The difficulty with this site was its mixture of surfaces. One part of the target offered strands carrying greasy residues, Val8, Cys21 and Leu22, with charged Arg23 and Glu28 close by in the interface. Another part was loop: Gly49 and Pro51, then Ser67, Trp68 and His69, with the acidic Asp54 in a short helix. A binder had to satisfy charges and cover nonpolar surface at once. The target was a Rieske domain-containing protein from an unclassified Candidatus Melainabacteria; Rieske domains typically hold an iron-sulfur cluster.

Target sequence: MISSSIKVCKINELPDGQSKCLRVNDKEVAVFNVKGKYYAIDNTCIHAGAPLNDGHIDEEKCQVICSWHGWGYDLATGKCVTHPRQDVFAGSYPVKILGDEIFIEIK

The binder was a nanobody, a single antibody domain that reaches its target mainly through three loops, CDR1, CDR2 and CDR3. Residues are numbered sequentially along each chain.

Starting nanobody: QVKLQESGGGLVQPGGSLRLSCASSVPISSLRNMGWYRQAPGKQRELVAGILSDGGTGYADSVKGRFTISRDDAKNTVFLQMNSLTTEDTAVYYCNARKYVDDYLRSYWGQGTQVTVSS

Everything here, structures and outcomes alike, was computed; nothing was measured at the bench.

In the starting model, the binder's Arg32 in CDR1 formed a salt bridge with the target's Glu28 and a hydrogen bond to the backbone of Gly49. Leu52 in CDR2 sat against Gly49 and Trp68. In CDR3, Arg98 paired with Asp54, Tyr100 covered Leu22, Arg23 and Glu28, Asp103 paired with Arg23, Tyr104 reached the Lys7 backbone, and Leu105 lay along Cys21. That was our first reference.

We began with two substitutions, I51M in CDR2 and L105I in CDR3. The variant was far less likely to bind, by the model, so the reference stood. Ile51 had made only slight contact with the target's Trp68, whereas Leu105 had packed against Cys21 and shared a backbone-to-backbone hydrogen bond with it. The model gave no reliable placement for the variant, so there were no new contacts to read, and we could not say which substitution mattered more.

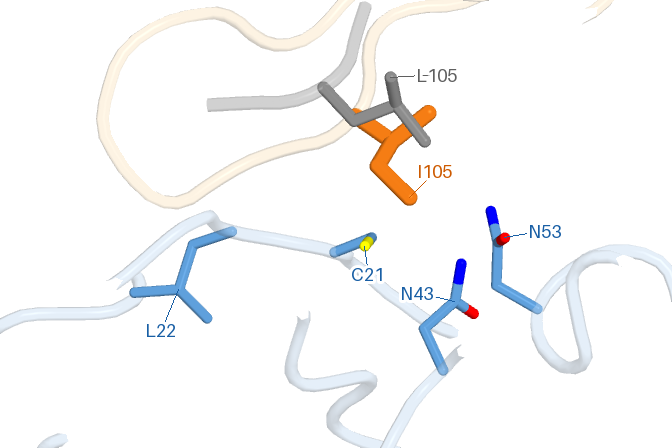
L105I, with the variant laid onto the earlier design's pose: old side chain gray, new one orange, and target residues including Cys21 and Leu22 blue. Dashes in these pictures mark polar contacts in a single prediction; some don't hold up in repeat predictions, and the text doesn't count them.

Next came G58Q, in CDR2. This variant was a far poorer predicted binder, and the reference was kept. Gly58 had only brushed the target's Trp68 and His69. Glutamine packed against both, and against Ala48, and added a hydrogen bond to His69. Elsewhere, Tyr104 lost its packing on Val8. On paper the new residue did more than the old one, so the contacts do not explain the size of the drop.

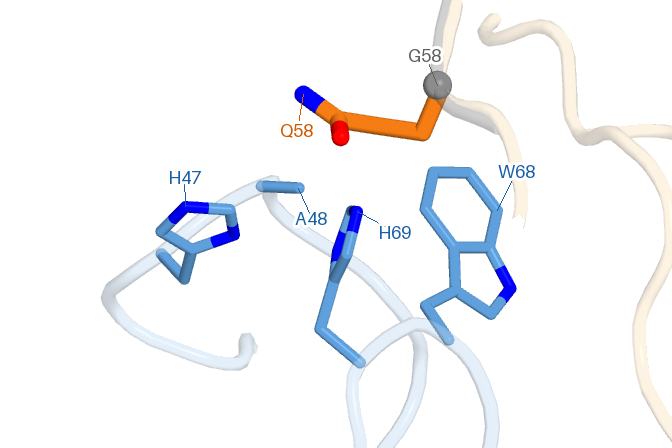
G58Q, with the old binder laid onto the new pose, beside the target's Ala48, Trp68 and His69.

We then paired G50A with G56T, both in CDR2. The pair came out behind in the prediction, and we kept the reference. Alanine at 50 packed on the target's Trp68, which glycine had just grazed, while threonine at 56 made only marginal contact with Ala48. Meanwhile, the binder's Arg32 lost its hydrogen bond to the Gly49 backbone. Perhaps the added bulk disturbed a snug fit, but the two substitutions were not separated.

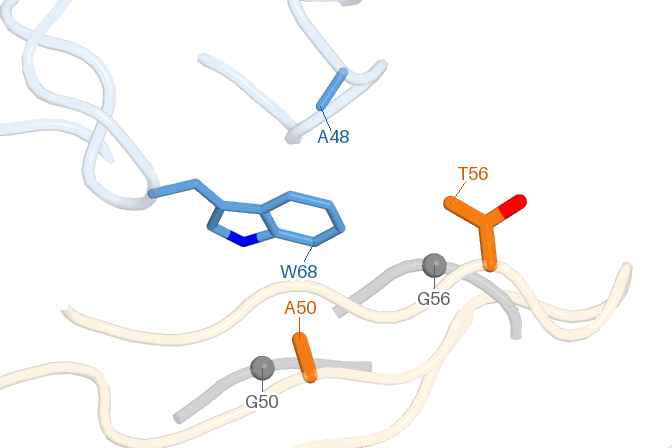
G50A and G56T, near the target's Ala48 and Trp68.

G50W tested the same CDR2 position alone, with the largest side chain available. By the model it was far less likely to bind, and the reference was unchanged. Glycine had made light contact with the target's Trp68; with tryptophan there, no trustworthy pose emerged. The likeliest reason is size: a big ring system replaced a residue with no side chain at all.

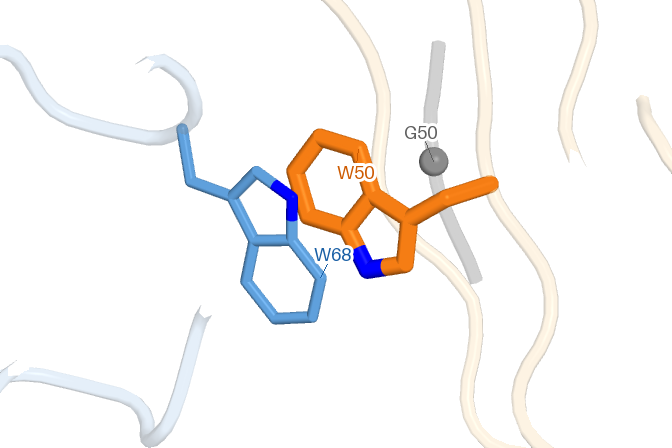
G50W, facing the target's Trp68.

The next variant carried three substitutions, R32L in CDR1, L52F in CDR2 and Y104G in CDR3. It fell far behind in the prediction and was not carried forward. Together they removed the charge that had met the target's Glu28, altered the side chain resting on Gly49 and Trp68, and erased the tyrosine that had packed on Val8 and Leu22. The model could not place the result with confidence, and the blame could not be divided among the three.

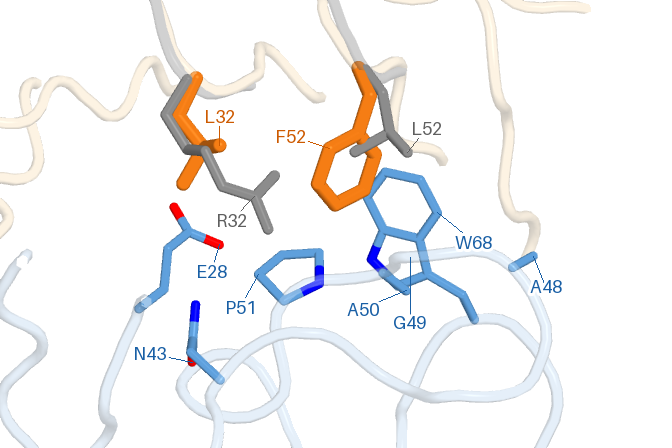
R32L and L52F, with the variant laid onto the earlier design's pose, near target residues including Glu28, Gly49 and Trp68.

I51V, in CDR2, went together with Y104M, in CDR3. The prediction was essentially level with the reference, which we kept. Valine touched the target's Trp68 as lightly as isoleucine had. Methionine gave up tyrosine's hydrogen bond to the Lys7 backbone and its packing on Val8, but held on to Leu22 and gained Lys20. The binder's Tyr37 also lost a hydrogen bond to Asp54. A plausible reading is that methionine's flexible, nonpolar chain made up for much of what tyrosine had supplied.

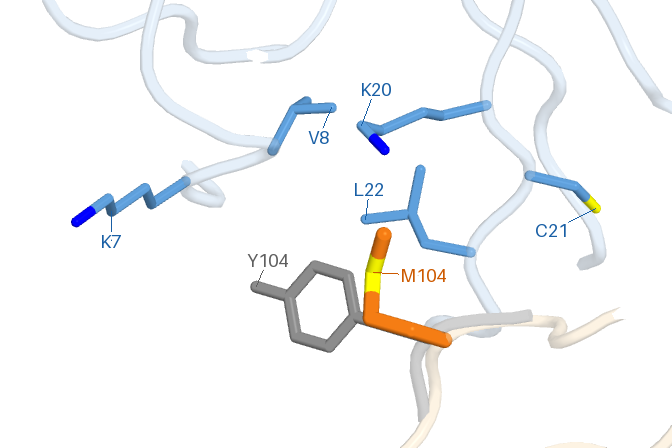
Y104M, among target residues including Lys7, Val8, Lys20 and Leu22.

We came back to CDR1 with R32L alone. It was a far poorer predicted binder, and the reference stayed put. Arginine had packed on the target's Glu28, paired with its charge and hydrogen-bonded to the Gly49 backbone. Leucine carries no charge and cannot form those polar contacts, which probably accounts for the loss. No dependable pose was available to show what replaced them.

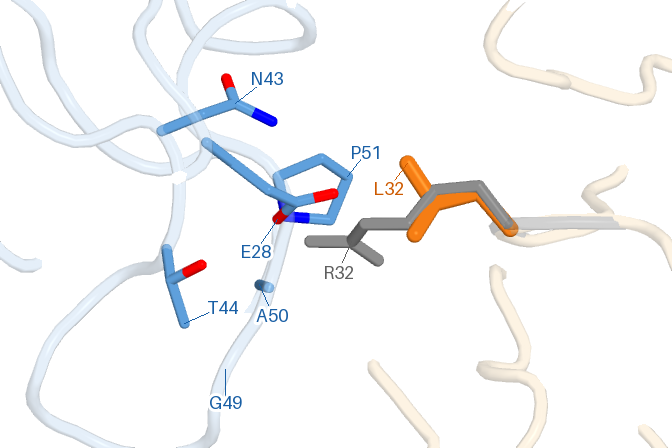
R32L, with the variant laid onto the earlier design's pose, near target residues including Glu28, Gly49 and Pro51.

Then we combined T57S in CDR2 with R98K and Y100F in CDR3. This variant came out ahead in the prediction and became the new reference. Serine grazed the target's Trp68 and His69 much as threonine had. Lysine kept the salt bridge with Asp54 and also packed on Pro51. Phenylalanine gave up tyrosine's hydrogen bond to Glu28 but still covered Leu22, Arg23 and Glu28, adding Cys21. The binder's Arg32 now packed on Pro51, and Tyr104 gained a hydrogen bond to the Val8 backbone. The added nonpolar contact may have helped, though no single substitution can claim the gain.

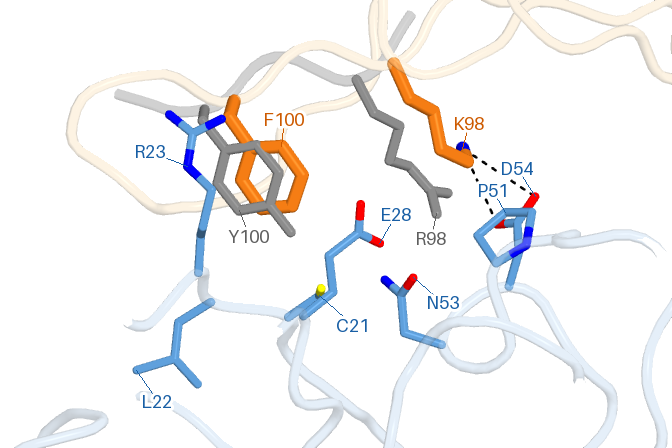
R98K and Y100F, near target residues including Cys21, Leu22, Pro51 and Asp54.

On that new reference we made I51Y, in CDR2, and L105K, in CDR3. The model rated the variant far less likely to bind, and it was set aside. Before the change, Ile51 lightly touched the target's Trp68, and Leu105 packed on Cys21. Swapping leucine for a charged lysine probably suited that nonpolar contact poorly, but tyrosine arrived at the same time, and no confident pose was left to inspect.

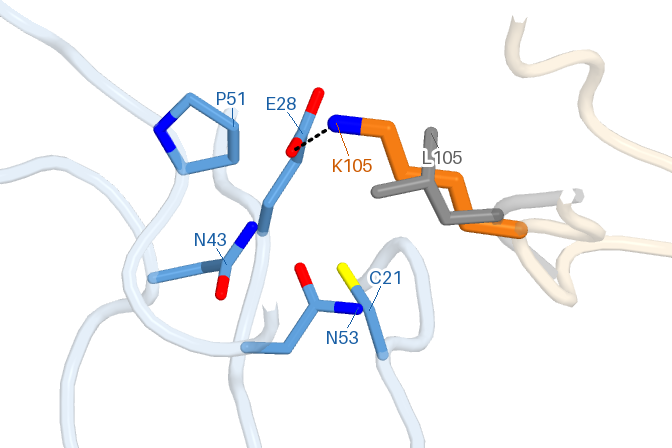
L105K, near target residues including Cys21 and Glu28.

R32K followed, a substitution in CDR1 that preserved the positive charge. Even so, it came out behind in the prediction, and the reference held. Lysine kept the salt bridge with the target's Glu28 and packed on it, but lost arginine's hydrogen bond to the Gly49 backbone and its packing on Pro51. Contacts from Asn33 and Lys98 to Pro51 went too, as did Tyr104's bond to the Val8 backbone. Charge alone, it seems, did not replace everything arginine was doing.

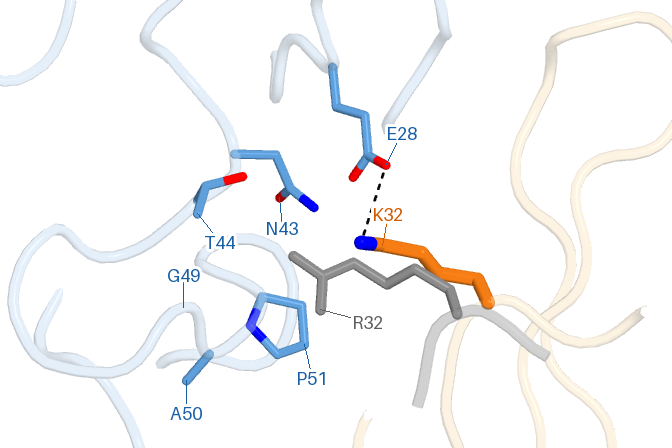
R32K, near target residues including Glu28, Gly49 and Pro51.

We next joined R32K to D103Y, a substitution in CDR3. The pair was a far poorer predicted binder, so we stayed with the reference. Lysine again kept Glu28 but not Gly49. At 103, tyrosine retained the backbone-to-backbone hydrogen bond with the target's Arg23 but lost aspartate's packing and salt bridge. Since R32K alone had fallen less steeply, the extra loss probably reflects the missing negative charge opposite Arg23.

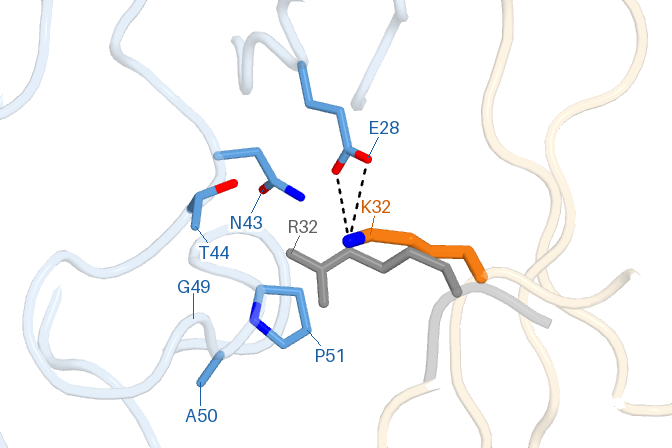
R32K, from the variant that also carried D103Y, near target residues including Glu28, Gly49 and Pro51.

R32Q in CDR1 was tried with S57V in CDR2. Here, too, the variant landed far behind in the prediction and was not adopted. Glutamine made a hydrogen bond to the target's Glu28, but the salt bridge was gone, along with the bond to the Gly49 backbone. Valine kept a light touch on Trp68 and lost the one on His69. Replacing a charged partner for Glu28 with a neutral one is a reasonable suspect, though S57V clouds the case.

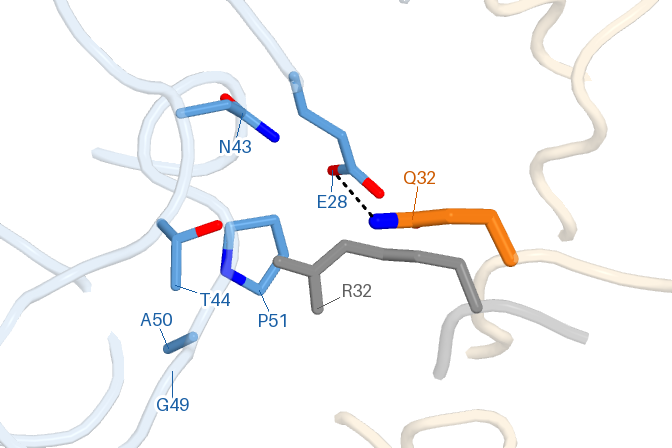
R32Q, near target residues including Glu28, Gly49 and Pro51.

In CDR2, we made Y59G alone. By the model this variant was more likely to bind, and it became the reference. Tyr59 had only skimmed the target's Trp68 and His69. Glycine, without a side chain, formed a backbone-to-backbone hydrogen bond with Trp68. Removing the bulky ring may have allowed that closer approach.

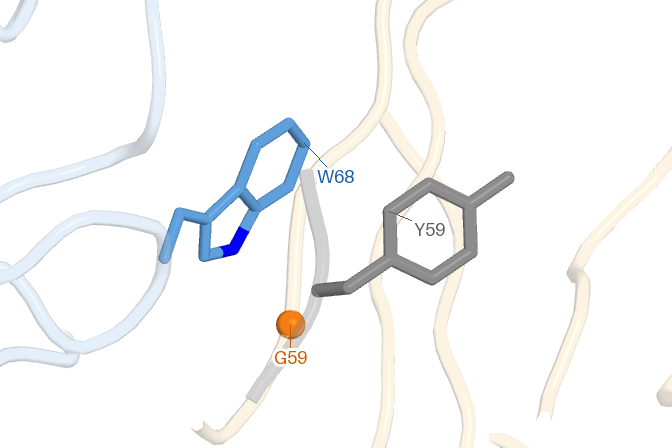
Y59G, beside the target's Trp68.

G58D, in CDR2, was then combined with Y104G, in CDR3. The result was a far poorer predicted binder, and the reference remained. Aspartate packed on the target's His69 and hydrogen-bonded to it. Glycine at 104, however, lost tyrosine's bonds to the Lys7 and Val8 backbones and its packing on Leu22, leaving a faint contact with Cys21. The new Gly59 bond to Trp68 also vanished. Loss of the tyrosine side chain probably contributed, but its share is unknown.

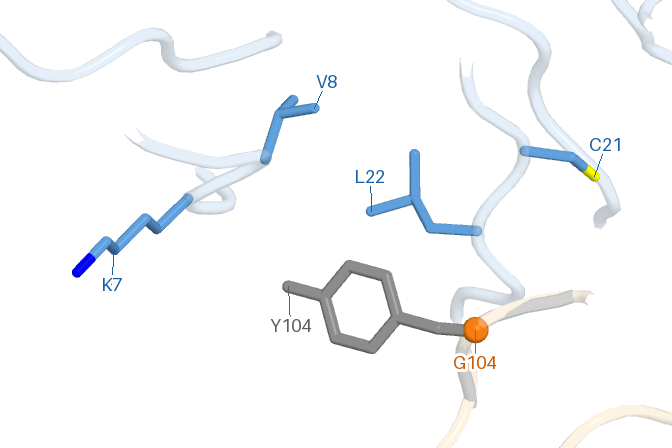
Y104G, near the target's Lys7, Val8, Cys21 and Leu22.

Position 58 came up again as G58F, now with K99L in CDR3. The pair came out ahead in the prediction and was carried forward as the reference. Phenylalanine packed on the target's Trp68 and His69, where glycine had only brushed them; residue 99 had no steady target contact before or after. There were costs: Tyr37 lost its bond to Asp54, Leu47 its packing on Trp68, and Gly59 its bond to Trp68. An aromatic side chain beside Trp68 and His69 plausibly repaid them, although K99L was never tested separately.

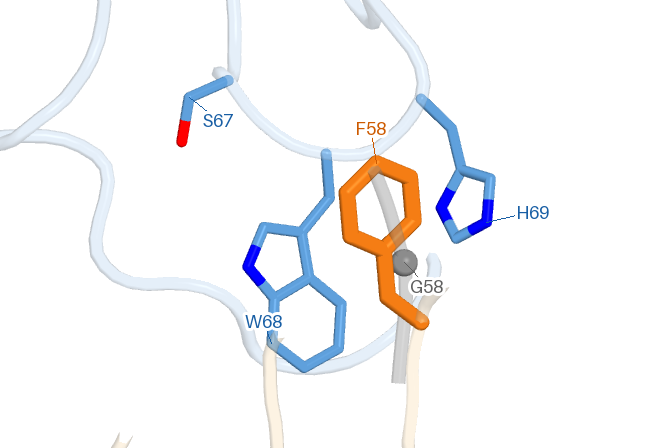
G58F, near the target's Ser67, Trp68 and His69.

L52W, in CDR2, was made alone. It was far less likely to bind, by the model, and was not kept. Leu52 had packed on the target's Gly49 and Trp68; with tryptophan, the prediction offered no pose worth reading. Tryptophan is much larger than leucine, and the space there may not have allowed it.

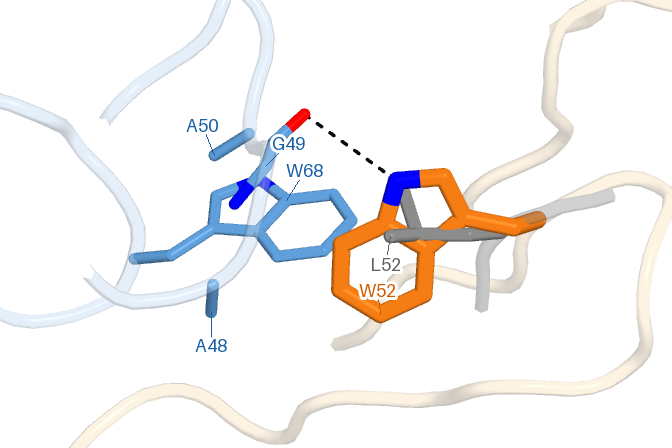
L52W, near the target's Ala48, Gly49, Ala50 and Trp68.

We also paired L52A in CDR2 with L105P in CDR3. This variant dropped far behind in the prediction, leaving the reference in place. Alanine was a much smaller replacement for the leucine on Gly49 and Trp68, and proline took over where Leu105 had packed on the target's Cys21 and bonded to it through the backbone. Less nonpolar surface could explain part of the loss, but no confident pose showed how either residue sat.

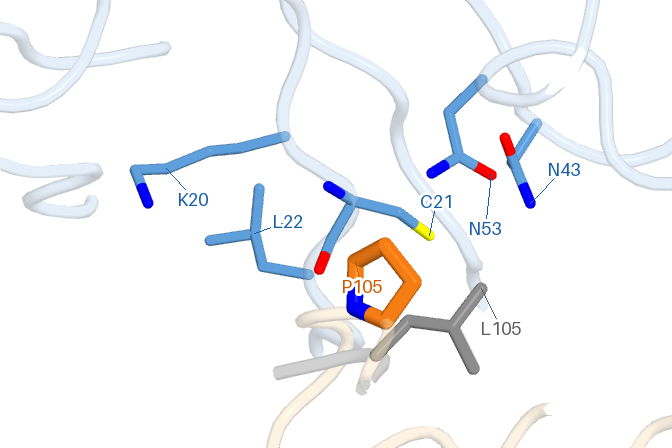
L105P, with the variant laid onto the earlier design's pose, near target residues including Cys21 and Leu22.

The overall best was therefore the variant that brought in G58F and K99L, on top of T57S, R98K, Y100F and Y59G. It was predicted to be a far better binder than the starting nanobody.

Final nanobody: QVKLQESGGGLVQPGGSLRLSCASSVPISSLRNMGWYRQAPGKQRELVAGILSDGGSFGADSVKGRFTISRDDAKNTVFLQMNSLTTEDTAVYYCNAKLFVDDYLRSYWGQGTQVTVSS

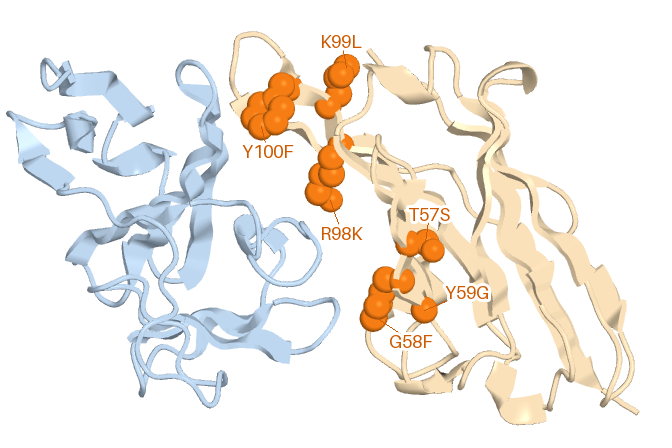
The whole final complex, with the target pale blue, the binder pale orange, and the side chains that differ from the start shown as orange spheres.

So what does this target want from a binder? The predictions favor arginine at 32, with its charge toward the target's Glu28 and its hydrogen bond to the Gly49 backbone. Leucine alone fell far, and lysine alone fell less; glutamine was tested only in company. They also favor aspartate at 103 facing Arg23, and a positive charge at 98 facing Asp54, where arginine and lysine both made the salt bridge.

For the nonpolar surface, the predictions favor leucine at 52. Tryptophan failed there by itself in the model, while phenylalanine and alanine were tried only in combinations. Leucine at 105 looks worth keeping beside Cys21, but every replacement arrived with another substitution, so that lesson is softer. Phenylalanine at 100 belonged to a favorable set. At 104, tyrosine served well and methionine seemed tolerable; glycine appeared only in poor combinations.

In CDR2, small differences counted. Glycine at 50 is the safer choice, with tryptophan clearly disfavored, and glycine at 59 was favored over tyrosine on its own. At 58, phenylalanine came with a gain, whereas glutamine fared badly despite more contacts than glycine. What to avoid, then, is losing the charges opposite Glu28 and Arg23, forcing bulk in at 50 or 52, and assuming that an extra contact must mean stronger predicted binding.